Substitutions in a minibinder against a Streptomyces family I36 peptidase inhibitor

The surface covered by this binder was largely made of strands, with exposed aromatic and basic side chains, bordered by loops and a short helical stretch. It belongs to a peptidase inhibitor family I36 protein from Streptomyces, and the binder was a 74-residue miniprotein.

Target sequence: MSLKGKAVTAISAVALSVGGVTATASPAQAVGGCPSGKLCLYSGTNYTNLKFTAASTNACFRLVDYGLYHNVKSYVNNLSVNAVMYTWGTSSSVPIGTIRPGGFSSNTGTTAIGTNSEAVCMGDANP

Starting binder: QIIDEWGNFGGDPDYEKHAVQNFSQVLAYLKDNGSDADAKASMAWIREEIKKLSPENRKALLAQIEAVEKKRAQ

In silico complex, binder last:
Amino acid sequence: MSLKGKAVTAISAVALSVGGVTATASPAQAVGGCPSGKLCLYSGTNYTNLKFTAASTNACFRLVDYGLYHNVKSYVNNLSVNAVMYTWGTSSSVPIGTIRPGGFSSNTGTTAIGTNSEAVCMGDANP
Amino acid sequence: QIIDEWGNFGGDPDYEKHAVQNFSQVLAYLKDNGSDADAKASMAWIREEIKKLSPENRKALLAQIEAVEKKRAQ
């Protein structure tokens, strides 16, 4: 019997602590439904309106290309590397926040990531 | 200007490749995630954005959108 109907059954046993593959991990989808191994950036709070997702660990992306210019309202970093958010000054990029592996936010609010994000770079990449 | 170095002179030189990858991954996410209202809004946004892409890539992404719509309607 499956875990899913577990509450159902005495041990008939969906409890399946037997045959559970409930290894330690919460499924990656537990936060925002963001897949394991991906960065997810949302234009709405509470993980609504996913606009950008990638498994890249050494690349930069312009947020204007994905409807996220100054508009990252929630995020989940399921990558194994940092995702660093940037804004552009007149002549150079300026880092404004680092999302560490496993980091997430349901509401960026008035933080610099929420109001000023213009690029994201993962791993060792620089804009 | 803030966007000129990236936006006016070429932006992402691999934009279409990256956009196709991104839209495809967002659509894969929408098979099982998001409320119906959010999925509908996201797919409408993607339908508009893919007009910038080559006819071949636009056609492939439209087919994926339709598959997601069918999946969610079950």

All structures were modeled, and the effects on binding are computed estimates that have not been tested experimentally.

At the start, the binder's first helix laid Y15, H18, N22, Q25, V26 and Y29 along the target, while its second helix contributed D38 and W45. In the binder's N-terminal loop, W6 rested against target F61, R62, W88, A119 and P127, and D12 lay near the like charge of target D65. This design was the first lead.

Round 1 introduced I3L and Q25R, which were predicted to impair binding severely. Binder Q25 had hydrogen-bonded to target K38, whereas I3 had no lasting contact, and the variant could not be placed reliably. An arginine facing a lysine may have been repelled, though the pair of substitutions left the cause open.

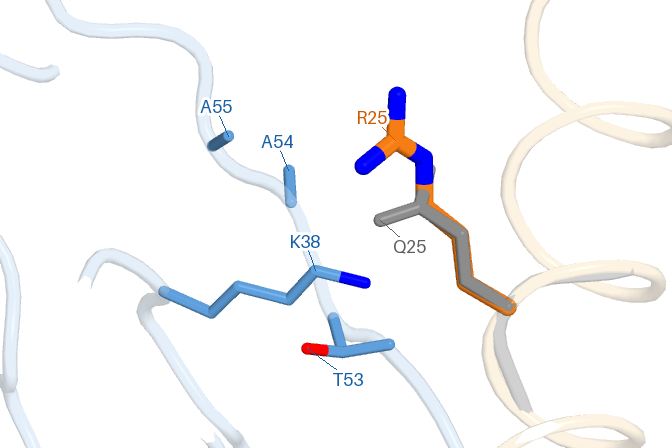
Q25R overlaid on the earlier pose near target K38, T53, A54 and A55, with the old side chain gray, the new one orange and target residues blue. These views use one predicted model apiece and draw its polar contacts as dashes; the text counts only contacts that most of the models share.

In round 2, I3V with D38E made a far poorer predicted binder than the current lead. Binder D38 had leaned on target T48, and no convincing arrangement survived. The longer glutamate may have fitted badly against that target loop, but it was not tested alone.

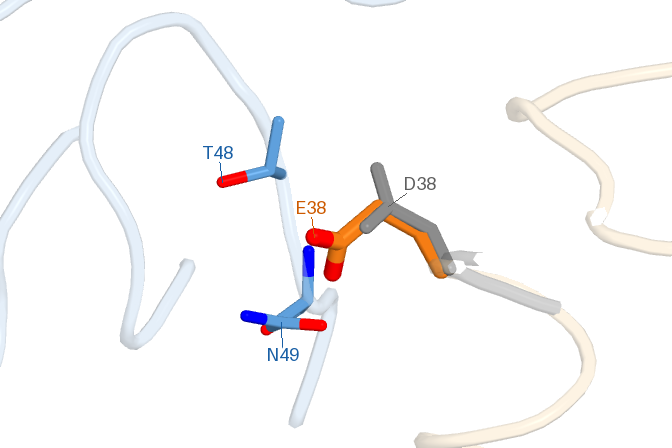
D38E overlaid on the earlier pose, beside target T48 and N49.

The Y29E variant of round 3 lost much of the modeled interaction's strength. Binder Y29 had hydrogen-bonded to the backbone of target G32 and laid its ring against G33 and L50. With glutamate the docking became uncertain, probably because a carboxylate cannot replace a ring on such a nonpolar patch.

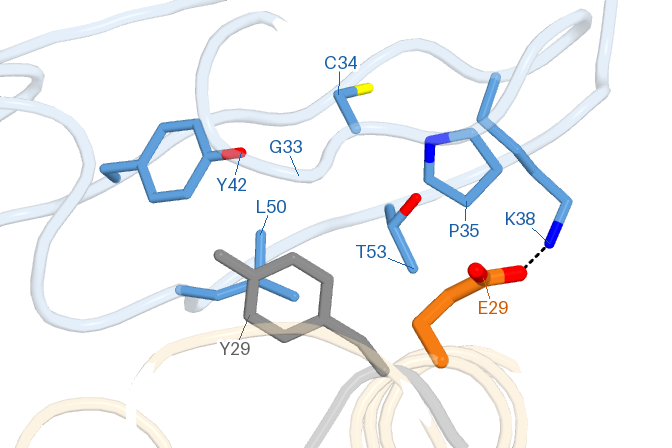
Y29E among target G33, C34, P35, K38, Y42, L50 and T53.

With Y29A in round 4, computed binding appeared greatly diminished. Alanine added no charge, yet this binder also found no definite seat. Charge alone therefore seemed an unlikely explanation at this position, and the common factor was the loss of the tyrosine's ring and hydroxyl.

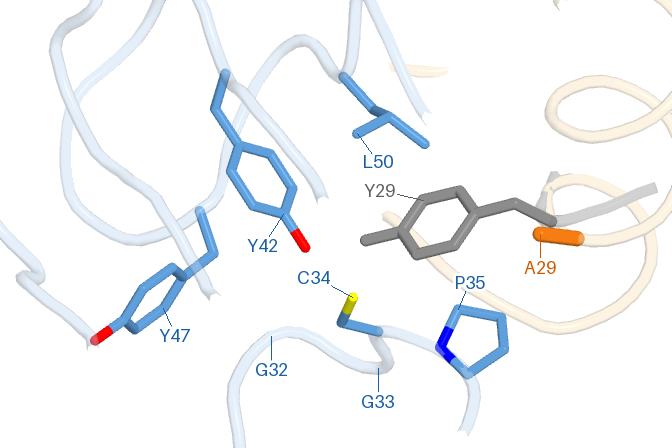
Y29A overlaid on the earlier pose, near target G32, G33, P35, Y42 and L50.

Carrying V26I in round 5, the modeled complex appeared far less stable than the current lead. Binder V26 had sat against target L50, and isoleucine left the placement unresolved. Both side chains are branched and hydrophobic, which suggested there was little room for even one more carbon under the helix.

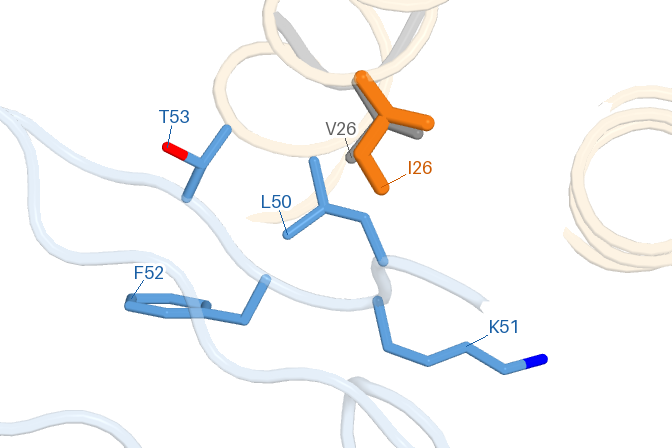
V26I overlaid on the earlier pose, against target L50, K51, F52 and T53.

Following I3V and D32T in round 6, predicted affinity rose greatly, and this variant became the current lead. Neither binder position, one in the loop and one in the first helix, held a steady contact before or after, so direct contacts did not explain the gain and neither substitution could take the credit. In this lead, binder F9 lay against target F61, R62, A119 and P127, and binder W6 against target R62, W88 and A119.

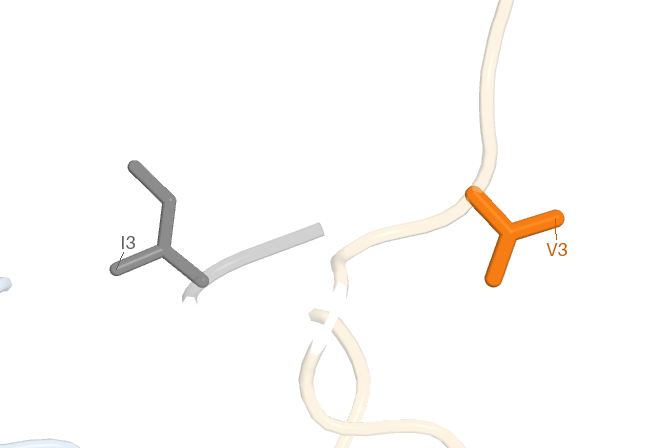
I3V with the old binder overlaid on the new pose and no target residue near enough to draw.

Introduced into this new lead in round 7, N22Q was predicted to impair binding badly. Binder N22 had hydrogen-bonded to the backbone of target K51 and T53 while nestling against F52 and Y66. The variant docked elsewhere, its glutamine meeting target V31, N78, G102 and F104. Because the amide was retained, side-chain length seemed to be what matched asparagine to the strand.

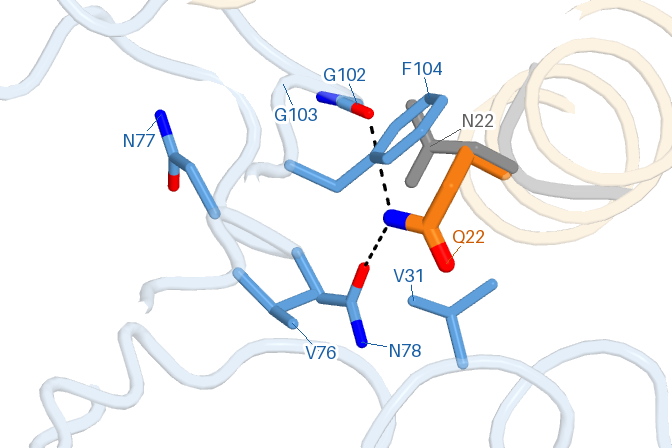
N22Q with the old binder overlaid on the new pose, near target V31, N78, G102 and F104.

In round 8, G10F and A19W gave a much poorer predicted binder than the current lead. Binder G10 had only grazed target R62, as binder A19 had target Y66, and the variant had no dependable orientation. Tryptophan may have crowded the helix face, or the loop may have needed glycine's flexibility.

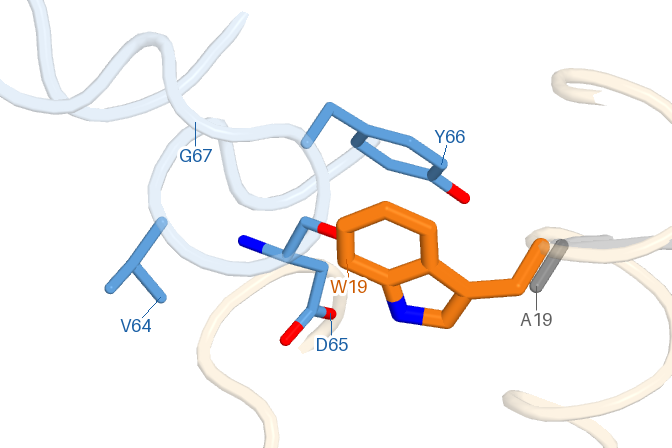
A19W overlaid on the earlier pose, beside target V64, D65, Y66 and G67.

The modeled interaction of the H18I variant in round 9 weakened sharply. Binder H18 had rested on target F61, and with isoleucine no clear binding mode emerged. A flat ring probably suited that phenylalanine better than a branched aliphatic group did, despite the latter's greater hydrophobicity.

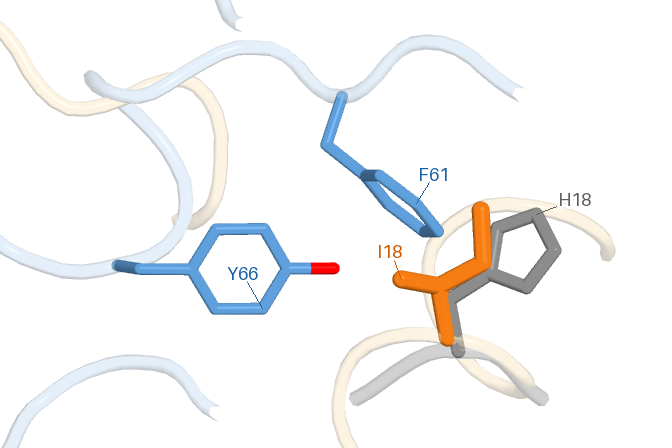
H18I overlaid on the earlier pose, next to target F61 and Y66.

In the presence of D4A and D38N in round 10, predicted binding appeared much reduced. Binder position 4 had no persistent contact either way, but N38 gave up the aspartate's contact with target T48, the binder shifted, and its F9 came off target R62. Together with round 2, this hinted at a preference for aspartate at position 38, although a second substitution was present both times.

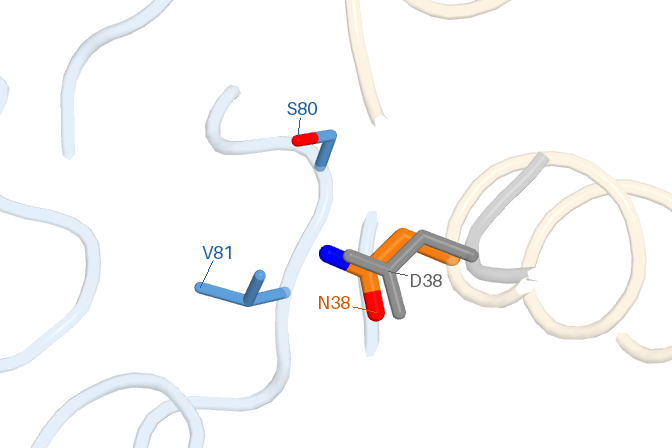
D38N with the old binder overlaid on the new pose, near target S80 and V81.

With W6V and Y29W in round 11, the computed complex appeared far less stable than the current lead. Its geometry was too uncertain to assign contacts. Valine may have been too small to span target R62, W88 and A119, while tryptophan at binder position 29 added bulk and lacked the hydroxyl suited to target G32. Either might have sufficed.

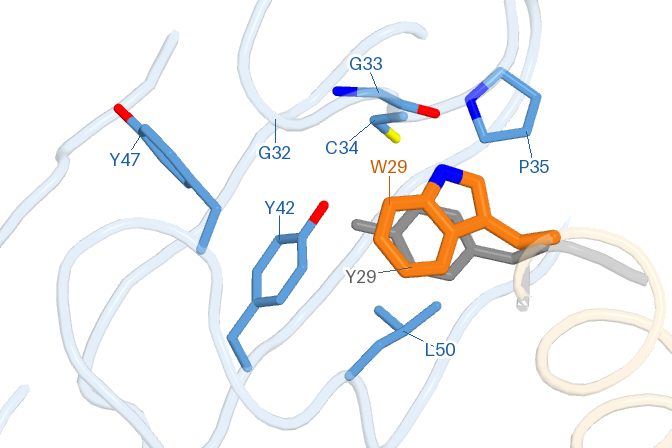
Y29W overlaid on the earlier pose, near target G32, G33, P35, Y42 and L50.

After W6M and S42V in round 12, expected affinity fell steeply. Binder S42, in the second helix, had just brushed target N49 and L50, and the variant did not settle into a credible position. Valine could have crowded that close approach, or methionine could have been a poor stand-in for the broad indole of binder W6.

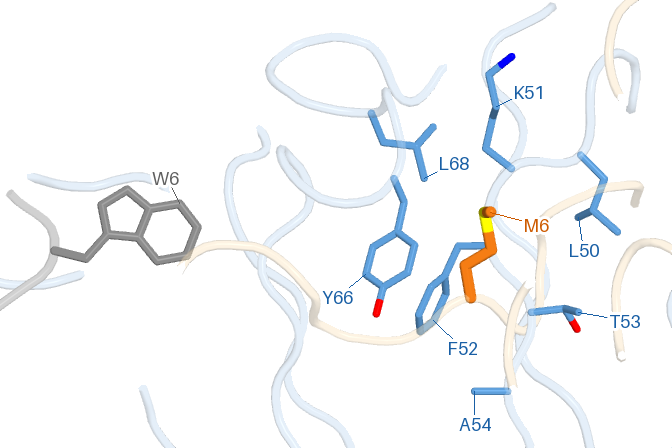
W6M overlaid on the earlier pose, with target L50, K51, F52, T53 and Y66.

Round 13 introduced W45D, which was predicted to impair binding heavily. Binder W45 had covered target K51 and Y66, and the aspartate instead formed a salt bridge with K51. An exposed ion pair apparently could not repay the loss of a large ring lying across the lysine and the tyrosine.

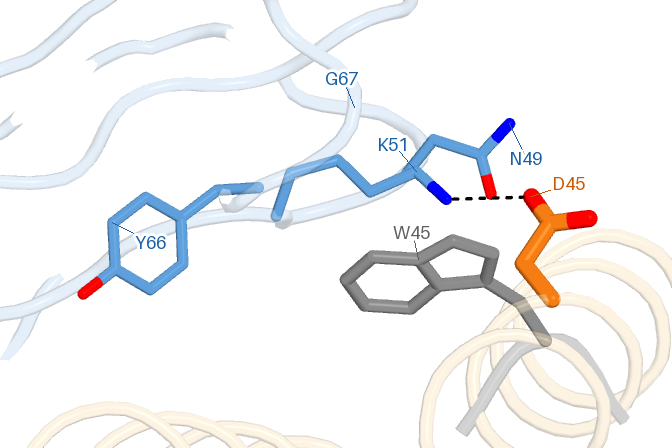
W45D beside target N49, K51, Y66 and G67.

Relative to the current lead, W6T and F9K in round 14 made a far poorer predicted binder. The complex rearranged, with binder T6 against target G103 and binder K9 without a stable partner. Removing both loop aromatics probably released the patch around target R62 and A119, where a lysine might also have been repelled by the arginine.

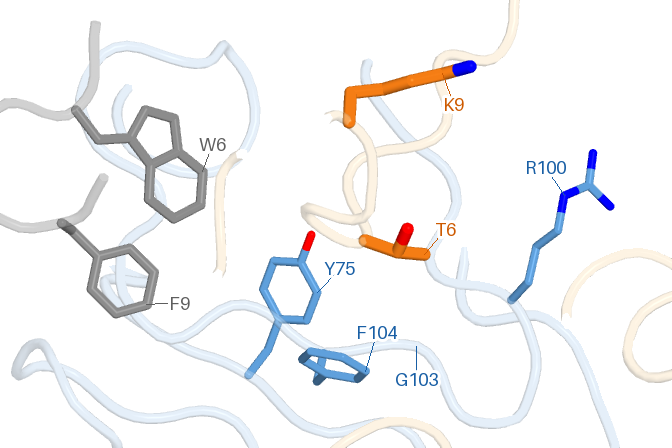
W6T and F9K with the old binder overlaid on the new pose, near target Y75, R100, G103 and F104.

In round 15, the W6D and F9K variant lost much of the current lead's modeled binding strength. An aspartate could in principle have paired with target R62, but the binder again docked differently, its D6 just skimming target Y75 and its K9 unengaged. This fitted a need for aromatic surface in the loop, though the shared F9K prevented separating the two positions.

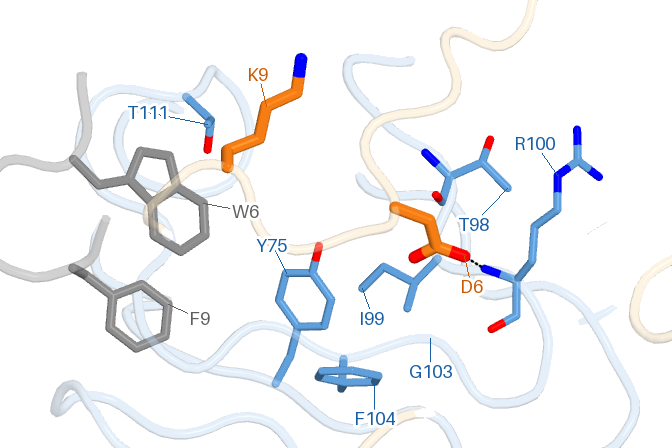
W6D and F9K with the old binder overlaid on the new pose, near target Y75, R100, G103, F104 and T111.

With G11K in round 16, predicted binding appeared enhanced, and the substitution was carried into the current lead. Where glycine had scarcely reached target R62, lysine lay against it. Binder F9 exchanged its packing on target R62 for Y86, T87 and S93, while binder W6 left target W88. Since lysine and arginine are both positive, the benefit more likely came from the lysine's aliphatic stem and the repositioned loop than from any charge attraction between them.

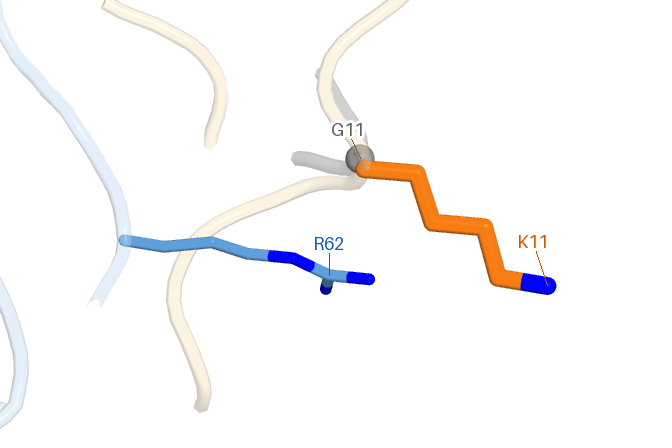
G11K next to target R62.

Carrying N22H and Y29F in round 17, the modeled complex appeared much less stable than the current lead. No trustworthy placement was found. Histidine may not have reproduced the asparagine's hydrogen bonds to the backbone of target K51 and T53, and phenylalanine had no hydroxyl to offer target G32. How much each mattered remained unknown.

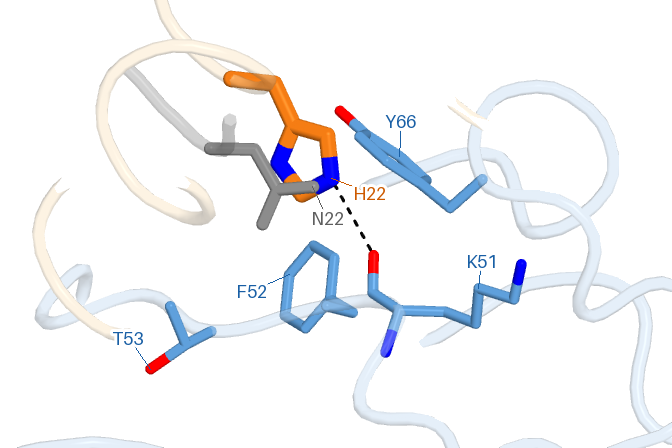
N22H among target K51, F52, T53 and Y66.

Following W45Q in round 18, predicted affinity dropped far below that of the current lead. Without the tryptophan over target K51 and Y66, the binder's position became ill defined. A neutral polar side chain had now fared badly, as an acidic one had, pointing to the missing indole as the likely cause.

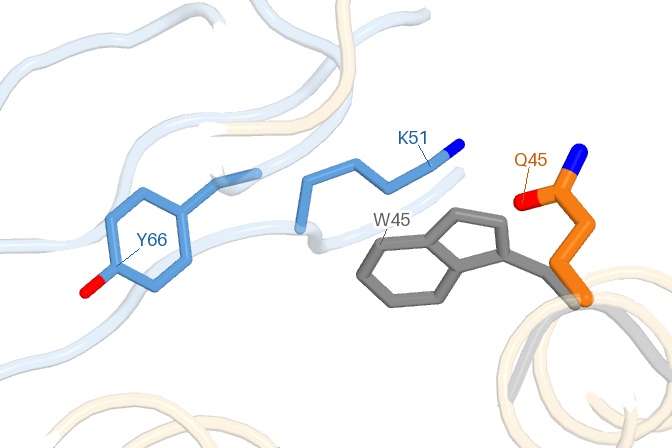
W45Q overlaid on the earlier pose, beside target K51 and Y66.

The best design overall came from round 16. It carried I3V, G11K and D32T, had a confidently modeled interface, and was predicted to bind far better than the starting binder.

Final binder: QIVDEWGNFGKDPDYEKHAVQNFSQVLAYLKTNGSDADAKASMAWIREEIKKLSPENRKALLAQIEAVEKKRAQ

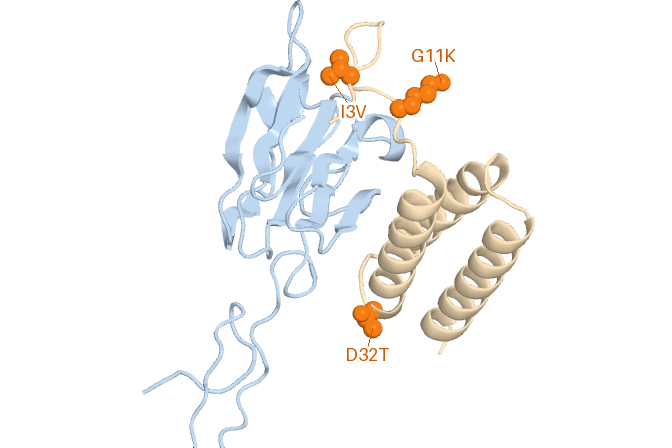
The whole final complex, with the target pale blue, the binder pale orange and side chains that differ from the start as orange spheres.

The predictions favored a first helix closely fitted to the target. That meant a ring at binder H18 against target F61, asparagine at binder 22 for the backbone of target K51 and T53, a compact valine at binder 26 on target L50, and tyrosine at binder 29 for target G32, G33 and L50. In the second helix they favored tryptophan at 45 over target K51 and Y66. Single substitutions supported each of these preferences. The case for keeping binder Q25 opposite target K38, binder D38 on target T48, and small residues at binder 19 and 42 rested only on paired substitutions.

The binder's loop had more room for change. In the final model, binder V3 touched target W88, binder D4 formed a salt bridge with target R62, and binder K11 lay against that same arginine. Binder F9 hydrogen-bonded to it through the main chain and settled among target Y86, T87, W88, S93, E118, A119 and P127, while binder W6 was no longer among the steady contacts. On balance, the predictions favored keeping aromatic surface in this loop while adjusting the residues around it. They disfavored lengthening the closely fitted helix side chains, even conservatively, and trading an interface ring for a small, polar or charged group, even one that made a salt bridge.